Side-chain changes in an antibody Fv modelled against a DUF192 protein

The site on the DUF192 domain-containing protein from Bacillota posed a problem of mixed chemistry. Basic, acidic and small polar residues lay among a few hydrophobic ones, spread over helices, strands and loops. A binder had to cover this surface while compensating for the water it displaced from polar groups. Every structure and effect reported here came from computational prediction, with nothing measured.

The target sequence was: MKIRNISKSNVLVKNGMLADNFFTRFKGLMGKKELKKGEALCIKPCKGIHTFFMRFNIDAVFINKKGKVCKIIKNLRPWKIAPYVKEAEMVIELPKGAVDEFMIEIGDKIVFRNL

The starting Fv was: VH: QVQLQQSGADLVRPGASVKLSCTASGFTDTEYHIHWVKQRPEQGLEWIGRIDPGDSDAKYAPKFQDKATLTADTSSNTAYLQLSSLTSEDTAVYYCGRLFEEASWGQGTTLTVSS VL: DIVMTQSQKLMSTSVGDRVSITCKASQIVNKFVAWYQQKPGQSPKPLIYLASNRHTGVPDRFTGSGSGTDFTLTINNVQSDDLADYFCLQHASTPYTFGAGTKLELK

Folding the sequences together gives this model.
């Protein structure tokens, strides 16, 4: 699945994975060694995440029902629980540093191409 | 072909309000922003803001927060820039357009504020 | 606000020359810089997006380069049709901001 940031006019993710059922949403990135450049995990529906059993840091971008970025957490370490985000519909888990690399801001419009 | 047609030149008195229009045609994508830009010879190009026509969500440069109002009418593919409490500082050419990768600019609307 | 500085307001050149127009950001903008060409009485014409990608229909003699804070628009084999104003724009952070422009003229 390809992910674009309309507000920045760029491709954010070329090969996104979707976690949209109970098992995949619970598993997330648990046990994975890394998340490579251009990869992401999209979790939908989602209002909060954890990094238990993860082996690396991530950036987390929370998206509301309008497709807008509503929360950003940079460099989220393993063994943490992120704050609950009431308005979030989905979370994009990115390699650490991606938020800074792609200059992602609150209010940015994110669209998903199937994918 | 992609085109943005702007409303014609306008001459208005100080203290009035004006509503400039920008009609899009030839766009094949449904997710885009319309940006507005002010141009004066001495101050160059200034980004006023942008609107998401799909949900009428607008973002403004702080300088224009209390001067400009962006709206859109999806049934006519038209975006609007309303300028209030006009002064001589509002005399400029105003452009609408898509910026960045999908860049396309309208022809510009000359606004003159004179007593 | 991020200030985009085009240090040369005016550049004189000859047909066939190579010119480089620079743009410097006051903060890191990574690759989120666009370049526009504007002729008198006309709207800006898009040249470059995301620092280095040419828009459709832009001749190969226009190249964009740079990342971070320092950006360059290079015009090889300048043509008389290239005589115009050139503006950079950053879109890394709102408010989006333009450089003051560089005018390219014949000697």
């Amino acid at each position: 699945m390809k992910i674009r940031n309309i507000s920045k006019s760029n491709v954010l993710v070329k090969n996104g994975m979707l976690a949209d059922n109970f098992f995949t949403r619970f598993k997330g990135l648990m046990g994975k060694k890394e998340l490579k450049k251009g990869e992401a995990l999209c979790i939908k529906p989602c209002k909060g995440i954890h990094t238990f059993f993860m082996r690396f840091n991530i950036d987390a971008v929370f998206i509301n029902k309008k497709g807008k970025v509503c929360k950003i957490i940079k460099n989220l370490r393993p063994w943490k629980i992120a704050p609950y985000v009431k308005e979030a519909e989905m979370v994009i888990e990115l390699p650490k540093g991606a938020v800074d690399e792609f200059m992602i801001e609150i209010g940015d419009k994110i669209v998903f191409r199937n994918l | 072909q992609v085109q943005l047609q702007q409303s014609g030149a306008d001459l208005v008195r100080p203290g009035a309000s004006v509503k400039l229009s920008c009609t899009a045609s030839g766009f094949t994508d449904t997710e885009y922003h319309i940006h507005w830009v002010k141009q004066r010879p001495e101050q160059g190009l200034e980004w006023i803001g942008r609107i998401d026509p799909g949900d009428s969500d607008a973002k403004y440069a702080p300088k224009f927060q209390d001067k400009a109002t962006l709206t859109a009418d999806t049934s006519s593919n038209t975006a609007y820039l309303q300028l209030s409490s006009l002064t001589s500082e509002d005399t400029a050419v105003y452009y609408c357009g898509r910026l960045f990768e999908e860049a396309s600019w309208g022809q510009g609307t000359t606004l003159t504020v004179s007593s | 606000d991020i200030v985009m500085t085009q240090s040369q307001k005016l550049m004189s050149t000859s047909v066939g020359d190579r010119v480089s127009i620079t743009c410097k950001a006051s903060q890191i903008v990574n690759k989120f810089v666009a370049w526009y060409q504007q002729k008198p009485g006309q709207s800006p014409k898009p040249l470059i997006y995301l620092a280095s990608n040419r828009h459709t229909g832009v001749p190969d003699r226009f190249t964009g380069s740079g990342s971070g804070t320092d950006f360059t628009l290079t015009i090889n084999n300048v043509q008389s049709d290239d005589l115009a104003d050139y503006f950079c724009l950053q879109h890394a952070s709102t408010p989006y901001t333009f450089g003051a422009g560089t005018k390219l003229e014949l000697k």

Binder residues carry the prefix H: for the heavy chain or L: for the light chain, and target residues have no prefix. Numbering is sequential along each chain rather than by an antibody scheme. Each mutant was made from and compared with the working design, the best so far, which was initially the starting Fv.

The first mutant, D to E at position H:55 with D to R at position H:57, ranked far lower. Both aspartates, in CDR-H2, had formed salt bridges with target K68. The mutant could not be placed reliably on the target, so its contacts were unknown. Arginine may have been repelled by the lysine, although the longer acid at H:55 could also have contributed.

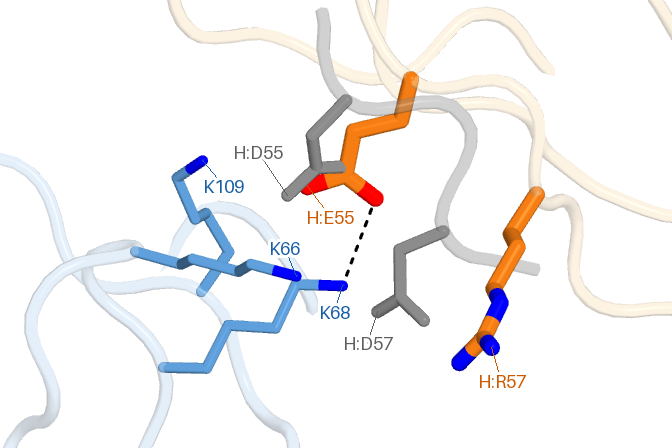
D to E at H:55 and D to R at H:57 are shown with K66, K68 and K109, with old side chains gray, new ones orange and target residues blue. Each close-up shows one of several predicted models, with close polar atoms joined by dashes; some don't hold up in repeat predictions, and the text doesn't count them.

Changing N to T at position L:30 and A to Y at position L:92 gave a much lower rank. In CDR-L1, L:N30 had hydrogen-bonded to the backbone of D100 and E101, while L:A92 in CDR-L3 had bonded through its own backbone to K8. Both had rested against M103. No dependable arrangement emerged for the mutant, but threonine plausibly lacked the reach of asparagine, and tyrosine may have been too bulky.

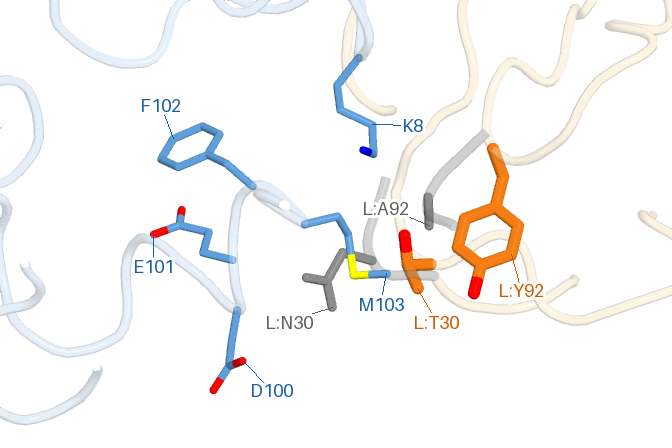
N to T at L:30 and A to Y at L:92 are shown with K8, D100, E101 and M103.

A mutant with D to N at position H:57 and L to V at position L:50 ranked lower. The neutral amide only grazed K68, where aspartate had made a salt bridge, and the shorter valine in CDR-L2 gave up packing against N10. Contacts also shifted in CDR-H1, where H:E31 exchanged K109 for R113 and H:Y32 engaged R4 and I6. These gains apparently did not offset the losses.

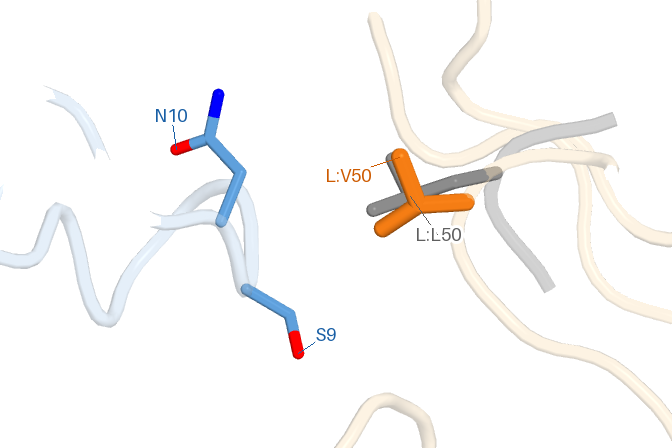
L to V at L:50 is shown beside S9 and N10.

With F to L at position L:32 and T to I at position L:94, the rank was lower. The ring of L:F32 had spanned K8, N10, F102 and M103, whereas leucine retained only K8 and M103. The backbone hydrogen bond from H:E101 to S9 also disappeared. Position L:94 was marginal to E105 before and after, making the lost ring the likelier cause.

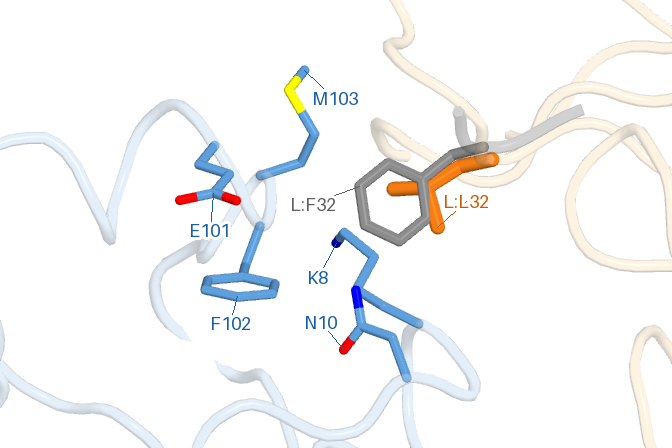
F to L at L:32 is shown among K8, N10, F102 and M103.

D to N at position H:55, combined with F to I at position L:32, ranked far lower. Asparagine lost the salt bridge to K68 and found no lasting partner, and isoleucine packed against M103 alone. Elsewhere, H:E101 lost its salt bridge to R4. A missing charge and a smaller, branched side chain could each have mattered, and their effects were not separable.

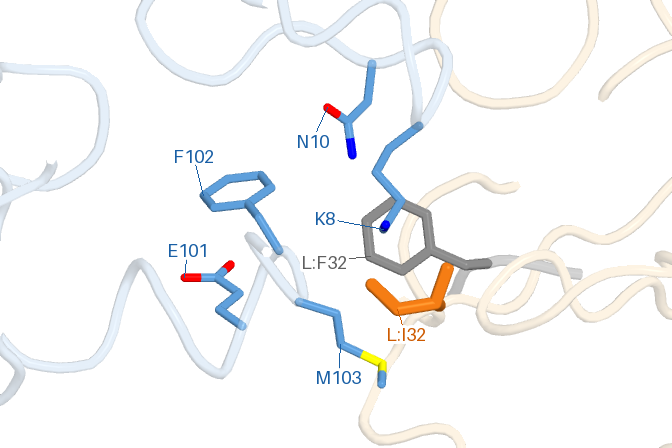
F to I at L:32 is shown among K8, N10, F102 and M103.

The mutant carrying D to K at position H:55 and A to P at position L:92 ranked much lower. Its placement was too uncertain to assign contacts. Lysine put a positive charge where an acid had paired with K68. Proline, which constrains the main chain, may have distorted the stretch of CDR-L3 that had bonded to K8 and lain against M103.

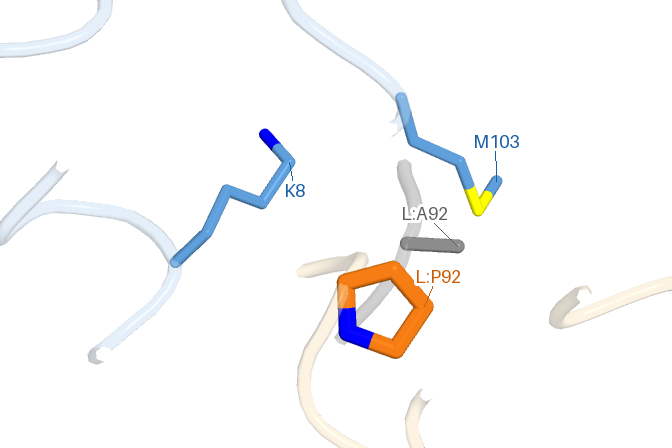
A to P at L:92 is shown with K8 and M103.

Changing K to T at position H:59 and Y to N at position L:96 left the rank about the same. Neither residue at H:59 made a persistent contact. The hydrogen bond from L:Y96 to the S7 backbone was lost, as was the salt bridge from H:D52 to K68, suggesting that both were dispensable in this setting. The changes were not kept.

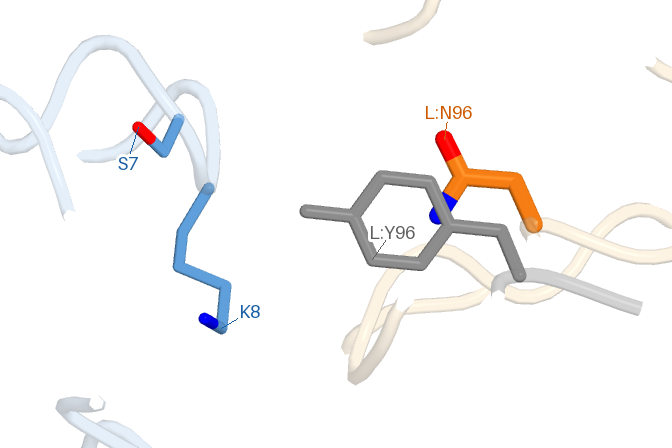
Y to N at L:96 is shown with S7 and K8.

E to Y at both position H:31 and position H:101 produced a far lower rank. H:E31 had paired with K109 and packed against I6 and V111, but tyrosine kept only V111. In CDR-H3, H:E101 had made a salt bridge to R4 and a backbone hydrogen bond to S9, and its replacement merely brushed those residues. The rings seemed poor substitutes for acids beside basic residues, though neither change was tested alone.

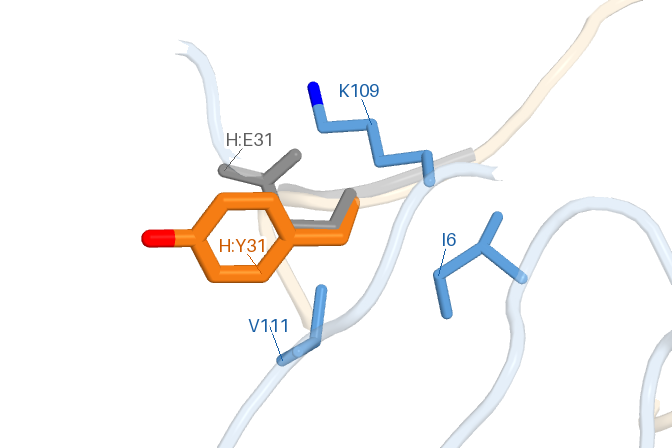
E to Y at H:31 is shown with I6, K109 and V111.

The pairing of E to H at position H:31 with A to R at position L:92 ranked far lower. The prediction gave no trustworthy complex. Histidine removed the negative charge that had faced K109, while arginine introduced bulk and positive charge where alanine had sat beside K8 and M103. Either could have disrupted the fit.

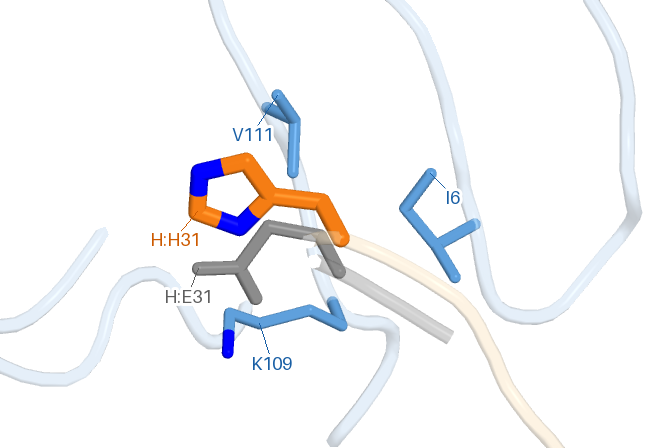
E to H at H:31 is shown with I6, K109 and V111.

A mutant with F to N at position H:100 and H to D at position L:91 ranked lower. Asparagine still packed against S9, as phenylalanine had, but aspartate lost the histidine's hydrogen bond to the K8 backbone and formed no salt bridge with that lysine. The bond from H:E101 to S9 and the packing of L:L50 against N10 also went. Placing an acid near a lysine was thus not enough to make them pair.

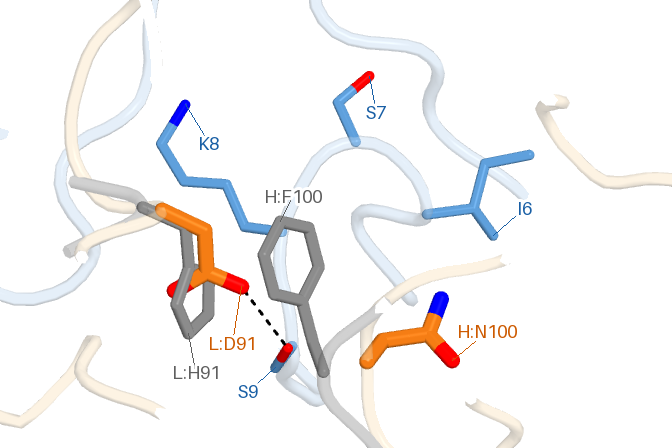
F to N at H:100 and H to D at L:91 are shown with I6, S7, K8 and S9.

With H to Q at position L:91 and A to G at position L:92, the rank was essentially unchanged. Glutamine lost the bond to the K8 backbone, and glycine kept its main-chain bond to K8 but no longer packed against M103. Among other shifts, new hydrogen bonds from H:H33 to S7 and from H:K59 to the I106 backbone may have compensated. The starting Fv remained the working design.

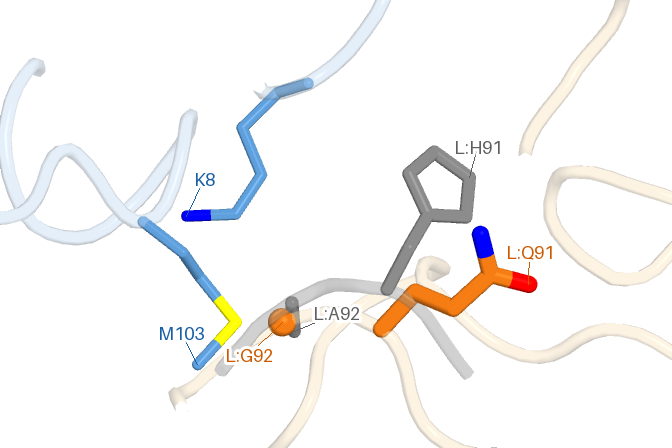
H to Q at L:91 and A to G at L:92 are shown with K8 and M103.

Changing H to Y at position L:91 and S to A at position L:93 gave a higher rank. Tyrosine packed against K8 instead of bonding to its backbone, and an aromatic face can suit the long hydrocarbon stem of lysine. Alanine, like serine, scarcely reached E105. Hydrogen bonds appeared from the L:T94 backbone to E105, from H:H33 to S7 and from H:K59 to the I106 backbone, while L:Y96 lost its bond to S7. The gain may have reflected this wider adjustment as well as the ring. Both changes entered the working design.

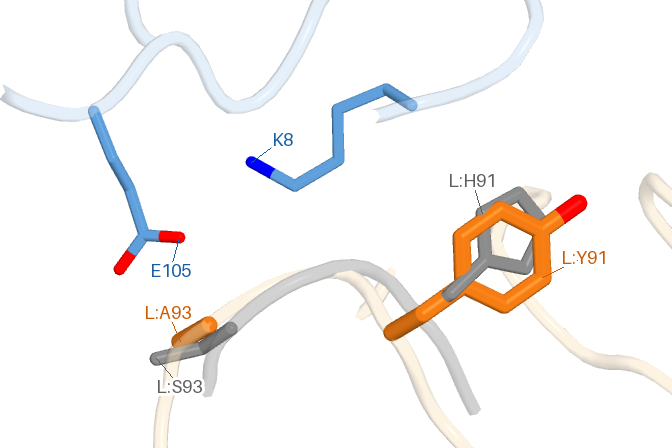
H to Y at L:91 and S to A at L:93 are shown with K8 and E105.

Y to K at position H:32, together with L to K at position L:50, ranked higher. The tyrosine had only skimmed I6, and the lysine replacing it lay near the like-charged R4, normally an unfavorable arrangement. Position L:50 stayed at the fringe of N10, and H:D52 gained packing against K109. The contacts did not readily explain the improvement. Both lysines were carried forward.

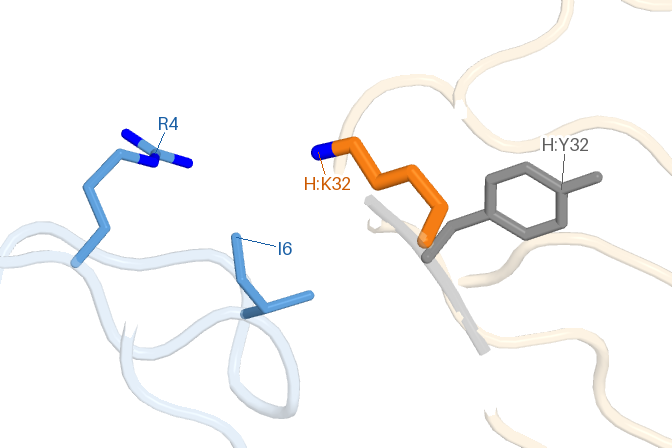
Y to K at H:32 is shown with R4 and I6.

The mutant with D to Y at position H:57 and F to W at position L:32 ranked far lower. Tyrosine lay against K68 and G107 but could not keep the salt bridge. Tryptophan retained N10, F102 and M103 and bonded to the E101 backbone, yet both it and L:Y91 lacked the earlier packing against K8. H:E101 also lost its pairing with R4. The new contacts apparently counted for less than those surrendered, and the mutant was discarded.

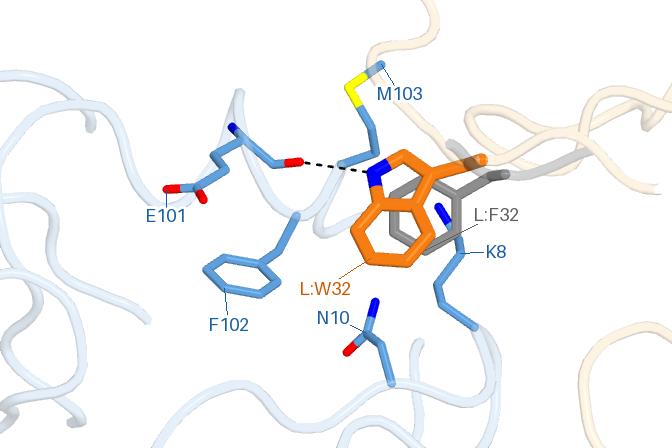
F to W at L:32 is shown among K8, N10, E101, F102 and M103.

After F to T at position H:100 and K to M at position L:50, the rank was lower. Threonine hydrogen-bonded to S9, which phenylalanine had touched only lightly in the working design. Methionine exchanged a glancing contact with N10 for one with K8, and L:Y96 regained its bond to the S7 backbone. These contacts offered no clear reason for the decline, and neither change was kept.

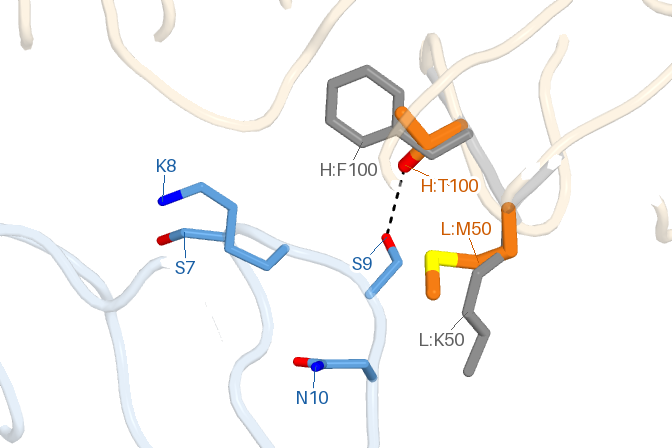
F to T at H:100 and K to M at L:50 are shown with S7, K8, S9 and N10.

H to L at position H:33, combined with A to R at position L:93, ranked higher. Leucine kept the packing against S7 but gave up the histidine's hydrogen bond to it and its contact with K109. Where alanine had hardly met the target, arginine packed against M103 and bonded to its backbone, despite lying near the positive K8. In addition, the H:E31 backbone bonded to K109, H:D52 packed against K68, and H:R50 traded a salt bridge with D108 for a bond to the G107 backbone. Arginine's reach plausibly helped, although neither change was isolated. Both were kept.

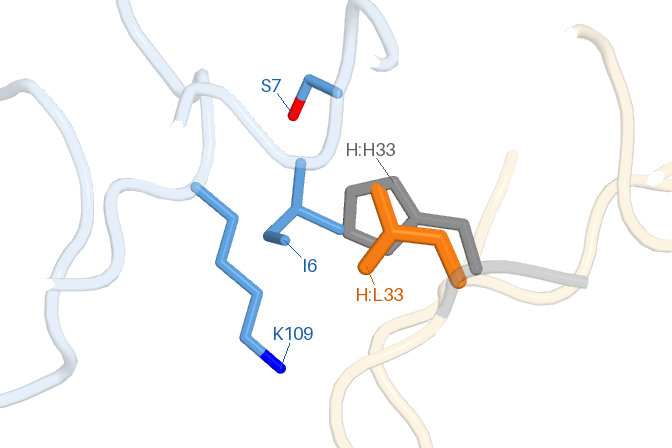
H to L at H:33 is shown with I6, S7 and K109.

This mutant was the best design overall and ranked far higher than the start, with a confidently predicted interface. It differed from the starting Fv by H:K32, H:L33, L:K50, L:Y91 and L:R93.

Its sequence was: VH: QVQLQQSGADLVRPGASVKLSCTASGFTDTEKLIHWVKQRPEQGLEWIGRIDPGDSDAKYAPKFQDKATLTADTSSNTAYLQLSSLTSEDTAVYYCGRLFEEASWGQGTTLTVSS VL: DIVMTQSQKLMSTSVGDRVSITCKASQIVNKFVAWYQQKPGQSPKPLIYKASNRHTGVPDRFTGSGSGTDFTLTINNVQSDDLADYFCLQYARTPYTFGAGTKLELK

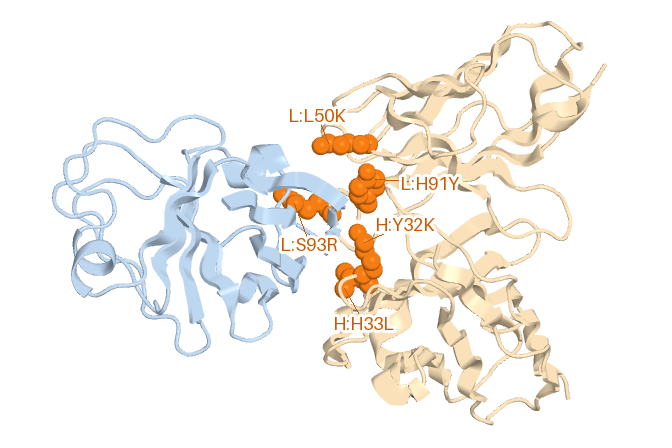
The whole final complex is shown with the target pale blue, the binder pale orange and the side chains that differ from the start as orange spheres.

Because the changes came in pairs, preferences at single positions remained inferences. On the heavy chain, the predictions favored acids facing the target's basic residues: aspartates at H:52, H:55 and H:57 around K68, with H:D52 also reaching K109, and glutamate at H:31, which finally paired with R113. They also favored keeping phenylalanine at H:100 beside S9. On the light chain, they favored phenylalanine at L:32 across K8, N10, F102 and M103, asparagine at L:30 for the backbone of D100 and E101, tyrosine at L:91 against K8, and a small residue at L:92. Arginine at L:93 against M103 was favored together with leucine at H:33 against S7, as were the paired lysines at H:32 and L:50, for less evident reasons.

The predictions argued against neutralizing or reversing the charges at H:55 and H:57, replacing the acid at H:31, exchanging L:F32 for an aliphatic residue or tryptophan, and placing a bulky residue or proline at L:92. An added hydrogen bond did not guarantee a higher rank, nor did a nearby like charge prevent one. Every mutant that ranked higher had kept the acids around K68 and the phenylalanine against F102 and M103.